The target was an RNA-binding protein from Candidatus Cloacimonadota.

Target sequence, possibly a single domain of the protein: MKRVGKILEKVIKDLGIYKRFNEQKSLLYWNESVGDRISGKTKPLYAKNGKLIVEVENNVWMNELSFLKPEIIKKINQKIGSNAIDDILFFLKRG

Starting nanobody, numbered sequentially along the chain: QVQLQESGGGLVQPGGSLRLSCAASGRLSDDYDMSWFRQAPGKEREFVAVAPSGGDGTFYADSVQGRFTVSRDDAKNTVYLQMNSLKPEDTAVYYCAIFEFGSTGYAKKYWGQGTQVTVSA

Predicted complex (target, then binder):
């Protein structure tokens, strides 16, 4: 049956959309997950392939956030309701 | 080193359209995202759009969603920003940026020199 190939392609595309949608929810929950102090020094930009990309004001915050990653990821994924994010990648606001 | 060259900026009336392009040259890994930022006078640089490597995954700032479209031509290492329904608030220097991801968990970033977009009646 040739229709199985078309139905499968649609399902795969829909699953990719759901994956990307869940990844993008991480931006929505960033401030809540890190608290007011950290949110004022960071800006989540986008997510892809399980990685949340975050702009950070300076190196001191970058180092501190690197130590906090596992706890932040856990909080974000709890709010999303799935294990959508497996890493956070940082870069400095001014390069 | 990677070099980025933006083009396509200019003066346009409200409601008009512009298409920006940015060509990358130099050595890049296979995993890099191409993006656009902008900086208006007196404001901080802000994210506009990103075209991640590996297909569908474009993402836009809320202020441009539905009006701007980012795309990339990997054969030319070029990213484009189609800007429609332009508003005076879109006036800014637009920067191309590349985020190159390695094994260290930190993104290496490269910036272009910027191209001016001015939207005025």
């Amino acid at each position: 049956m040739k229709r199985v190939g078309k139905i499968l392609e649609k399902v795969i595309k829909d699953l990719g959309i759901y994956k990307r949608f869940n990844e993008q929810k991480s931006l929505l929950y960033w401030n809540e997950s890190v608290g007011d102090r950290i949110s004022g020094k960071t800006k989540p930009l986008y997510a892809k392939n399980g990685k949340l990309i975050v702009e950070v004001e300076n190196n001191v915050w970058m180092n501190e956030l690197s130590f906090l990653k596992p706890e932040i990821i856990k909080k974000i994924n709890q709010k999303i309701g799935s294990n959508a994010i497996d890493d956070i990648l940082f870069f400095l606001k001014r390069g | 080193q990677v070099q980025l060259q933006e083009s396509g900026g200019g003066l346009v009336q409200p409601g008009g359209s512009l298409r920006l392009s940015c060509a990358a040259s130099g050595r890049l890994s296979d995993d890099y995202d191409m993006s656009w930022f902008r900086q208006a006078p007196g404001k901080e640089r802000e994210f506009v759009a990103v075209a991640p490597s590996g297909g569908d995954g474009t993402f836009y700032a809320d202020s441009v969603q539905g009006r701007f479209t980012v795309s990339r031509d990997d054969a030319k290492n070029t990213v484009y920003l189609q800007m429609n329904s332009l508003k005076p608030e879109d006036t800014a220097v637009y920067y191309c940026a590349i985020f190159e991801f390695g094994s260290t968990g930190y993104a290496k970033k490269y910036w272009g020199q910027g191209t001016q977009v001015t939207v005025s009646a």

All structures and binding outcomes here were predicted by a model, and none was measured in an assay.

The first variant, S53E/F99V, was less likely to bind, by the model, than the starting nanobody, which remained the parent sequence. In the binder, S53 of CDR2 had only grazed target K48, while F99 of CDR3 had rested against target Y46 and F91. Valine was probably too short to span those two rings, but the variant could not be placed with confidence, so its contacts were unknown.

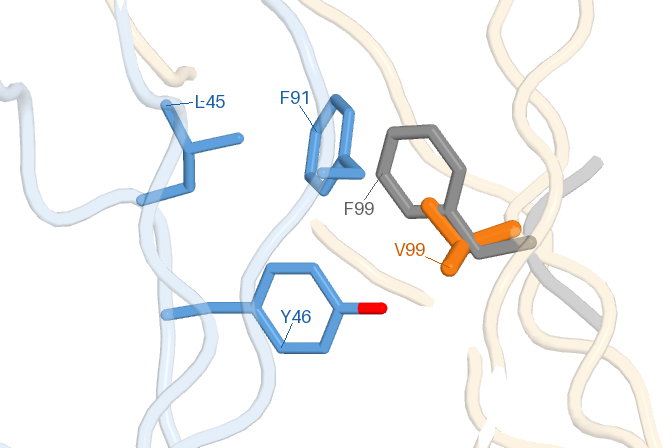
F99V is shown with target L45, Y46 and F91, with the old side chain in gray, the new one in orange and target residues in blue. In every panel, a dashed line is a polar contact in that particular model; only those that persist from model to model count as bonds in the text.

With D33S/G57L, predicted binding was greatly reduced. D33 in CDR1 had done two jobs, hydrogen-bonding to target Y46 and forming a salt bridge with target K48, whereas G57 in CDR2 had just brushed target R20. No reliable complex emerged. Serine is shorter than aspartate and uncharged, so losing the salt bridge was a plausible cause, though the leucine may have contributed.

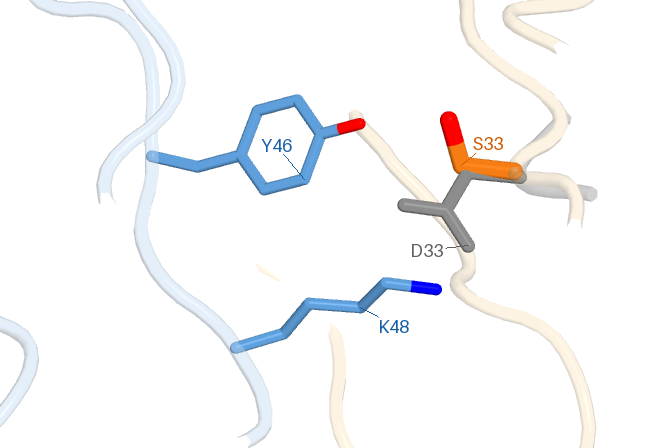
D33S is overlaid on the parent pose beside target Y46 and K48.

D56F/F99W was predicted to diminish binding. D56 in CDR2 had made marginal contact with target R20, and phenylalanine removed a negative charge near that arginine. Tryptophan kept binder position 99 aromatic but may have been too bulky against target Y46 and F91. Without a dependable structure, neither explanation could be checked.

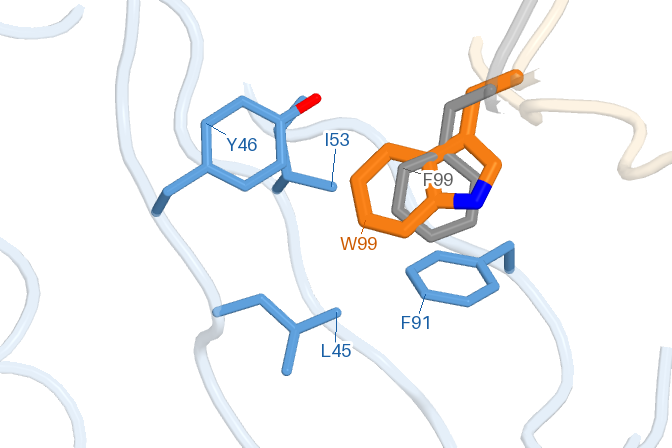
F99W is shown among target L45, Y46, I53 and F91.

Predicted affinity was far lower for D33Y/F101D. The binder gave up the carboxylate that had paired with target K48, along with the CDR3 ring that had covered target I53 and L89. Its placement became uncertain, but both edits looked costly: tyrosine cannot form a salt bridge, and aspartate gains little for shedding water against aliphatic side chains.

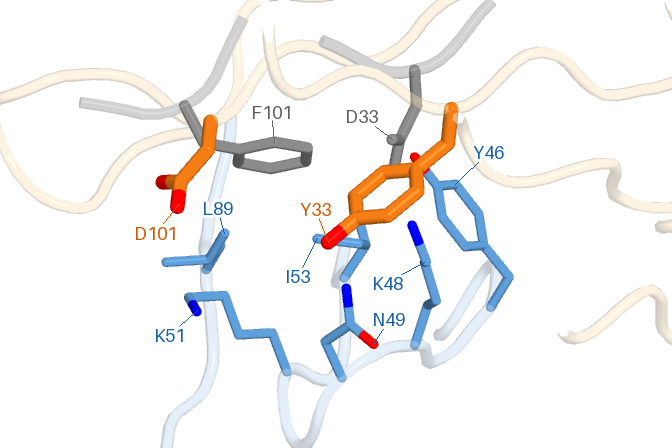
D33Y and F101D appear with target Y46, K48, N49, K51, I53 and L89.

V50L/G57D was expected to hurt binding badly. V50 in CDR2 had sat against the ring of target Y46, and since leucine is also hydrophobic, any penalty there probably came from size or shape. Aspartate at binder position 57 could in principle attract target R20, but it also took away glycine's backbone freedom. The model settled on no clear arrangement.

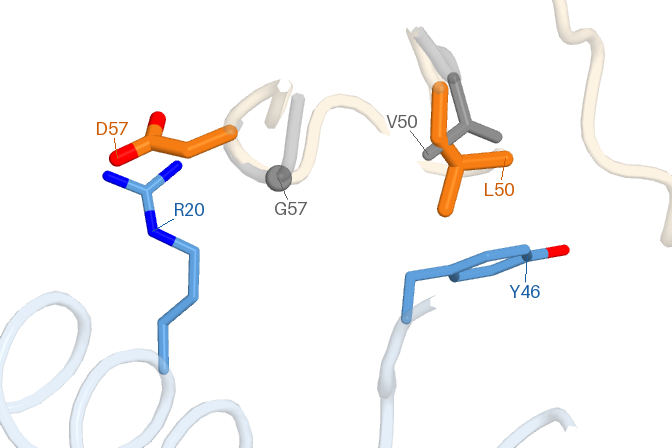
V50L and G57D are superimposed on the parent pose near target R20 and Y46.

The variant V50K/F101W was much less likely to bind, by the model. Lysine put a charge where the binder's valine had made a nonpolar contact with target Y46, and tryptophan enlarged the ring that had lain on target I53 and L89. A buried charge or crowding could each have accounted for the result, with no trustworthy pose to distinguish them.

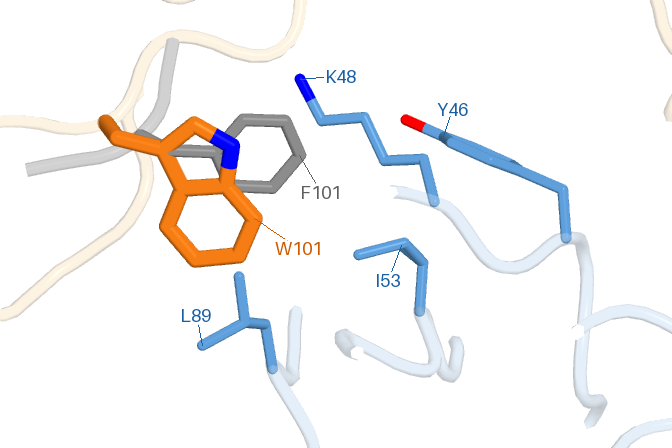
F101W is laid onto the parent pose with target Y46, K48, I53 and L89.

Predicted binding was reduced by F59P/F99V. F59 in CDR2 had covered target Q24, L27 and Y46, a patch spanning a helix and a strand. Proline offers much less surface and constrains the backbone, while valine again shortened the binder's reach toward target F91. The new contacts were unresolved, but lost packing seemed a reasonable explanation.

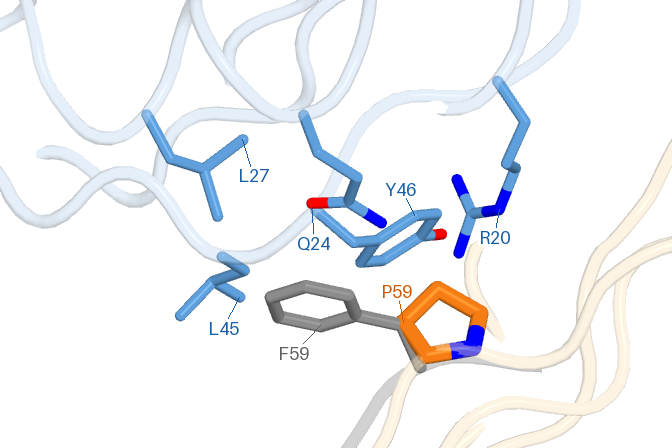
F59P is shown against target R20, Q24, L27, L45 and Y46.

D31L/T58S lowered predicted affinity sharply. D31 in CDR1 had supplied a second salt bridge to target K48, which leucine could not replace. T58 in CDR2 had scarcely reached target R20, and serine was a conservative substitute. The lost charge was therefore the likelier culprit, although the edits were not separated and no convincing complex was obtained.

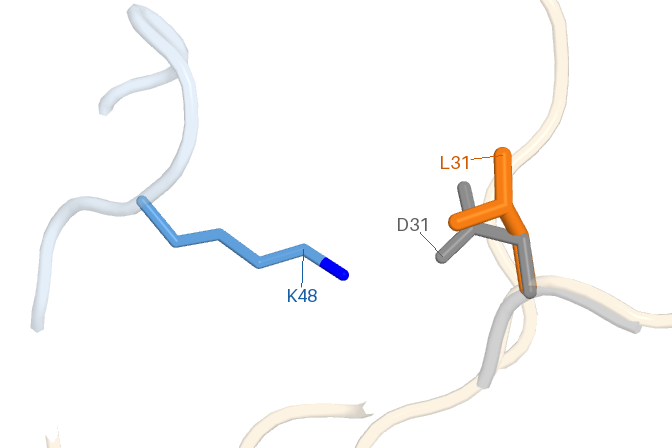
D31L is overlaid on the parent pose next to target K48.

D31Y/D33N was expected to hurt binding. It neutralized both binder aspartates around target K48, and although asparagine might still have hydrogen-bonded to target Y46, the pose was too uncertain to tell. The result fitted a need for negative charge here, but the contacts did not explain why removing both acids cost less than the earlier variants that removed only one of them.

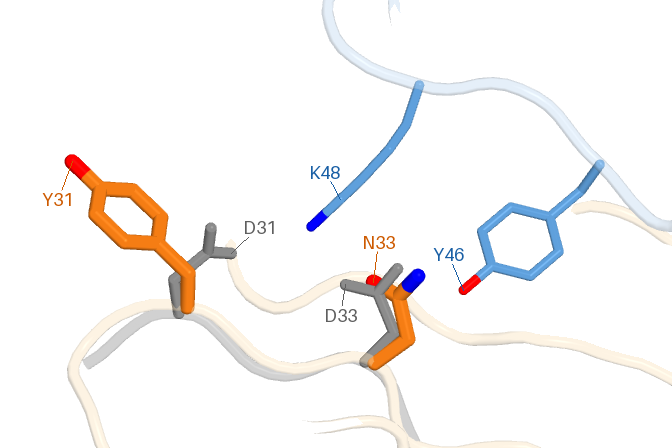
D31Y and D33N are set on the parent pose with target Y46 and K48.

For F59A/F99N, predicted binding was strongly reduced. The binder lost two rings that had touched target Y46, one also reaching target Q24 and L27 and the other target F91. Alanine probably left the first patch uncovered, and a small polar asparagine seemed a poor partner for the second. The model could not position this variant reliably.

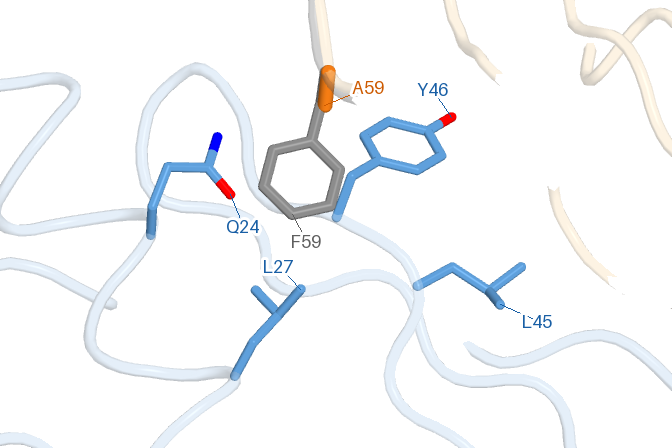
F59A is superimposed on the parent pose with target Q24, L27, L45 and Y46.

V50Y/F101I had lower predicted affinity. Tyrosine added considerable bulk where the binder's valine had met target Y46, and isoleucine replaced the flat ring over target I53 and L89 with a smaller, branched group. A poorer fit at either site was plausible. With no secure pose, it was unclear why this pair suffered less than the one containing V50L.

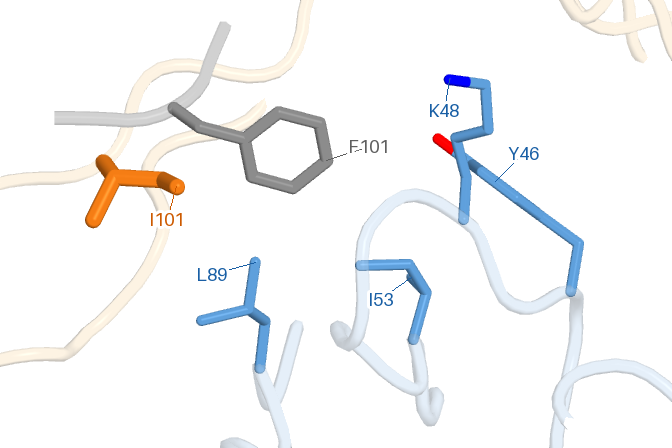
F101I appears beside target Y46, K48, I53 and L89.

F59W/F99M was predicted to boost binding and became the parent sequence. Binder W59 kept the contacts with target Q24, L27 and Y46, extended to E23 and A47, and hydrogen-bonded to the A47 backbone. Binder M99 still lay against target Y46 and F91, so that contact did not require a ring. Elsewhere, binder Y106 gained a hydrogen bond to target N63, and framework W111 gained one to the backbone of target G95. The indole's larger face and NH donor offered the most obvious explanation, although a better fit from the flexible methionine could also have mattered.

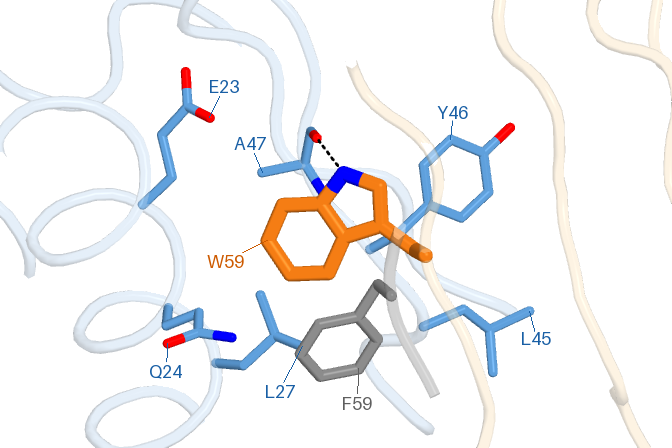
F59W is shown with target E23, Q24, L27, L45, Y46 and A47.

Predicted binding was improved by Y106N/A107G, and both CDR3 edits were carried forward. Binder N106 stayed against target M62 but gave up the tyrosine's hydrogen bonds to target N63 and S66. Binder G107 lost alanine's contact with target F91 while keeping the main-chain hydrogen bond to target F90. Meanwhile, binder F101 reached target F91 and binder K109 formed a salt bridge with target E55, though W59 lost touch with target E23 and W111 lost its bond to target G95. The edited positions only lost contacts, so they did not directly explain the gain. Smaller residues may have let the loop settle more favorably against the target's strands.

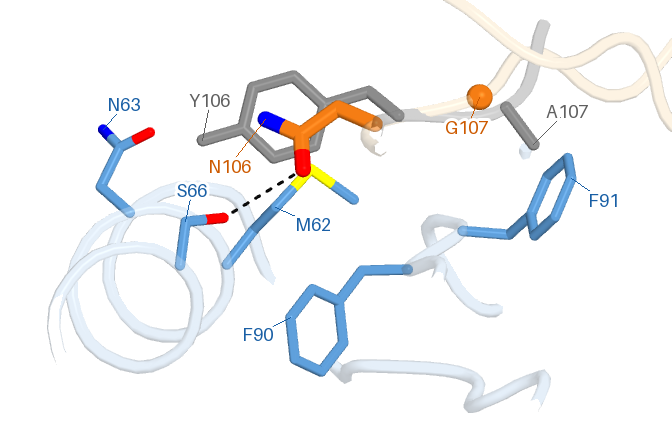
Y106N and A107G are shown with target M62, N63, S66, F90 and F91.

Against this parent sequence, D33N/P52N was far less likely to bind, by the model. P52 in CDR2 had only skimmed target K48, while binder D33 had engaged both K48 and Y46 of the target. Asparagine has nearly aspartate's shape without its charge, which again pointed to the salt bridge, although replacing the proline could have disturbed CDR2. No well-defined complex was predicted.

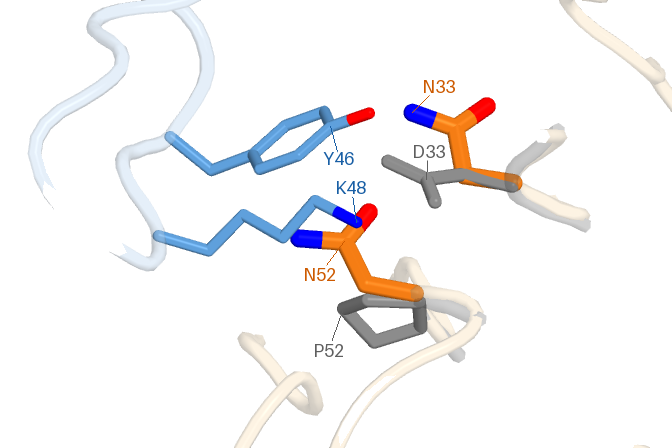
D33N and P52N are laid onto the parent pose beside target Y46 and K48.

V50F/T104V was predicted to diminish binding greatly. T104 in CDR3 had made only glancing contact with target K69, so suspicion fell mainly on binder position 50, where a phenyl ring may have fitted poorly against target Y46. That remained an inference, since the variant had no reliable placement.

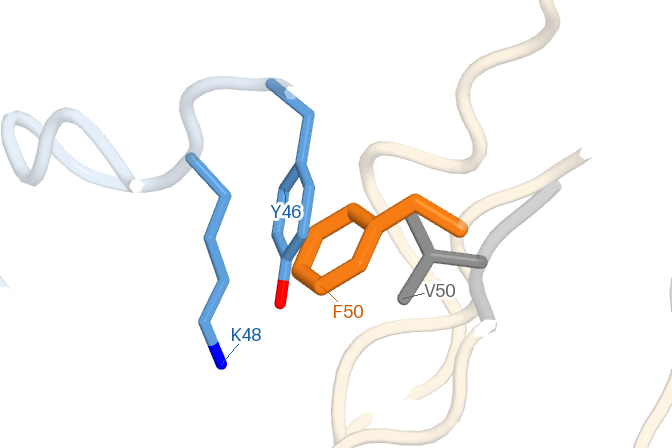
V50F is overlaid on the parent pose with target Y46 and K48.

Predicted affinity was higher with P52Q/G57Q, which became the parent sequence. Where proline had hardly met target K48, binder Q52 lay against target Y46 and K48 and hydrogen-bonded to the backbone of target A47. Binder Q57, like the glycine before it, only brushed target R20. Binder W59 also regained target E23, and W111 bonded to the backbone of target R94. The contacts suggested Q52 as the main contributor, perhaps because glutamine reaches one methylene farther than the asparagine tried earlier, but neither residue was tested alone.

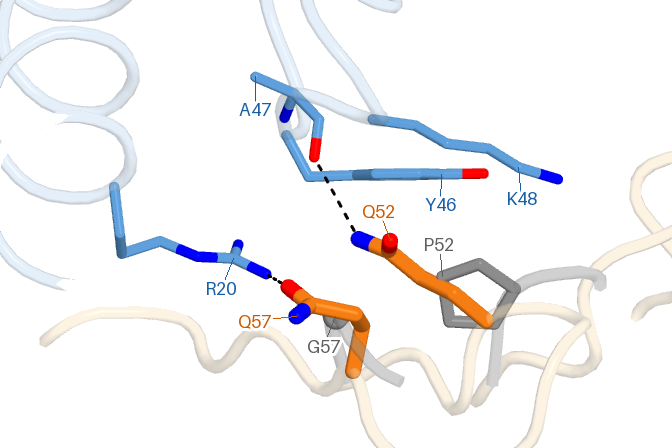
P52Q and G57Q appear with target R20, Y46, A47 and K48.

G55D/K109R was expected to hurt binding and was not kept. Position 55 in CDR2 had no consistent target contact before or after. Binder R109 preserved lysine's salt bridge with target E55, its contact with target F91 and its hydrogen bonds to the backbone of target L92 and K93, and added one to target G95. However, the binder's F47, W59 and W111 lost their interactions with target L45, E23 and R94, respectively. Accommodating the larger guanidinium group may have shifted the binder, though an effect of the aspartate on CDR2 was also possible.

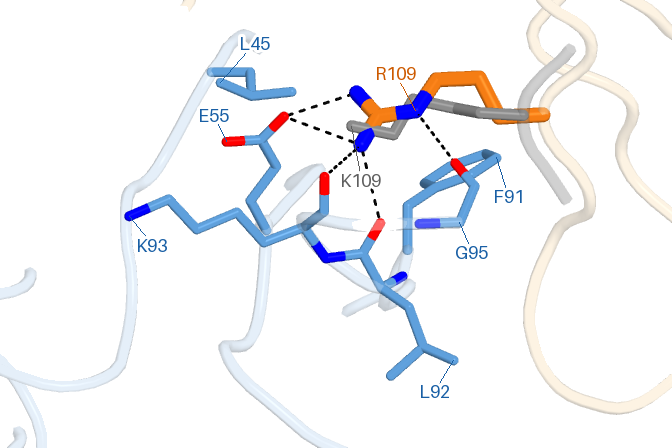
K109R is shown with target L45, E55, F91, L92, K93 and G95.

With V50I/G107S, predicted binding was severely reduced, and the parent sequence stood. Isoleucine added just one carbon to the binder side chain facing target Y46, while serine introduced a hydroxyl where the binder's backbone had paired with target F90. Alanine and glycine had both supported that pairing. Either site may have had little spare room, but the model gave no credible pose to show which.

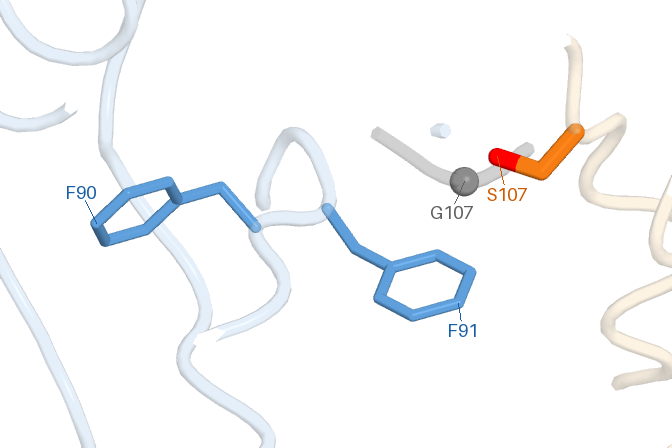
G107S is superimposed on the parent pose beside target F90 and F91.

The best design overall carried P52Q/G57Q/F59W/F99M/Y106N/A107G and was far more likely to bind, by the model, than the starting nanobody.

Final sequence: QVQLQESGGGLVQPGGSLRLSCAASGRLSDDYDMSWFRQAPGKEREFVAVAQSGGDQTWYADSVQGRFTVSRDDAKNTVYLQMNSLKPEDTAVYYCAIMEFGSTGNGKKYWGQGTQVTVSA

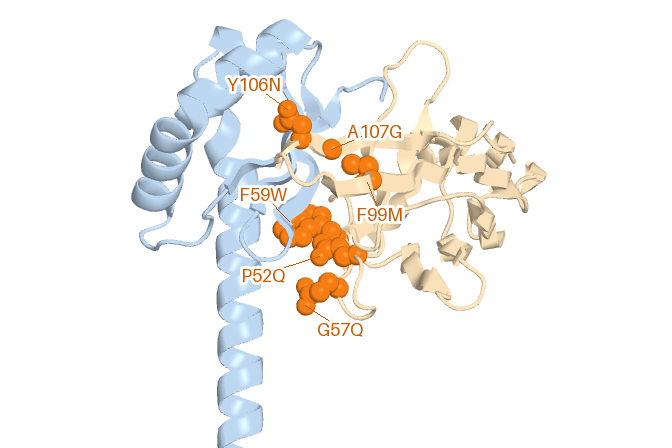
The whole final complex is shown with the target in pale blue, the binder in pale orange and the side chains that differ from the start as orange spheres.

The predictions favored a binder built around target Y46, K48 and F91. On the CDR1 side, that meant aspartates at 31 and 33 to pair with target K48. In CDR2, it meant a compact valine at 50 against target Y46, a glutamine at 52 long enough to reach the backbone of target A47, and a broad tryptophan at 59 spanning target Y46 and the neighboring helix. Framework F37 and F47 covered target L45. In CDR3, the preferred set was a flexible, hydrophobic methionine at 99 on target F91, phenylalanine at 101 over target I53 and L89, asparagine at 106 against target M62, glycine at 107 paired with the backbone of target F90, and lysine at 109 linking target E55 to the backbone of target L92 and K93.

The predictions disfavored variants that neutralized either CDR1 aspartate, enlarged binder position 50, shrank 59, put a short side chain or tryptophan at 99, or replaced F101, as well as those carrying serine at 107 or arginine at 109. Because every edit came in a pair, these preferences were inferences, best supported at binder positions 33 and 50, where several different replacements all accompanied lower predicted affinity.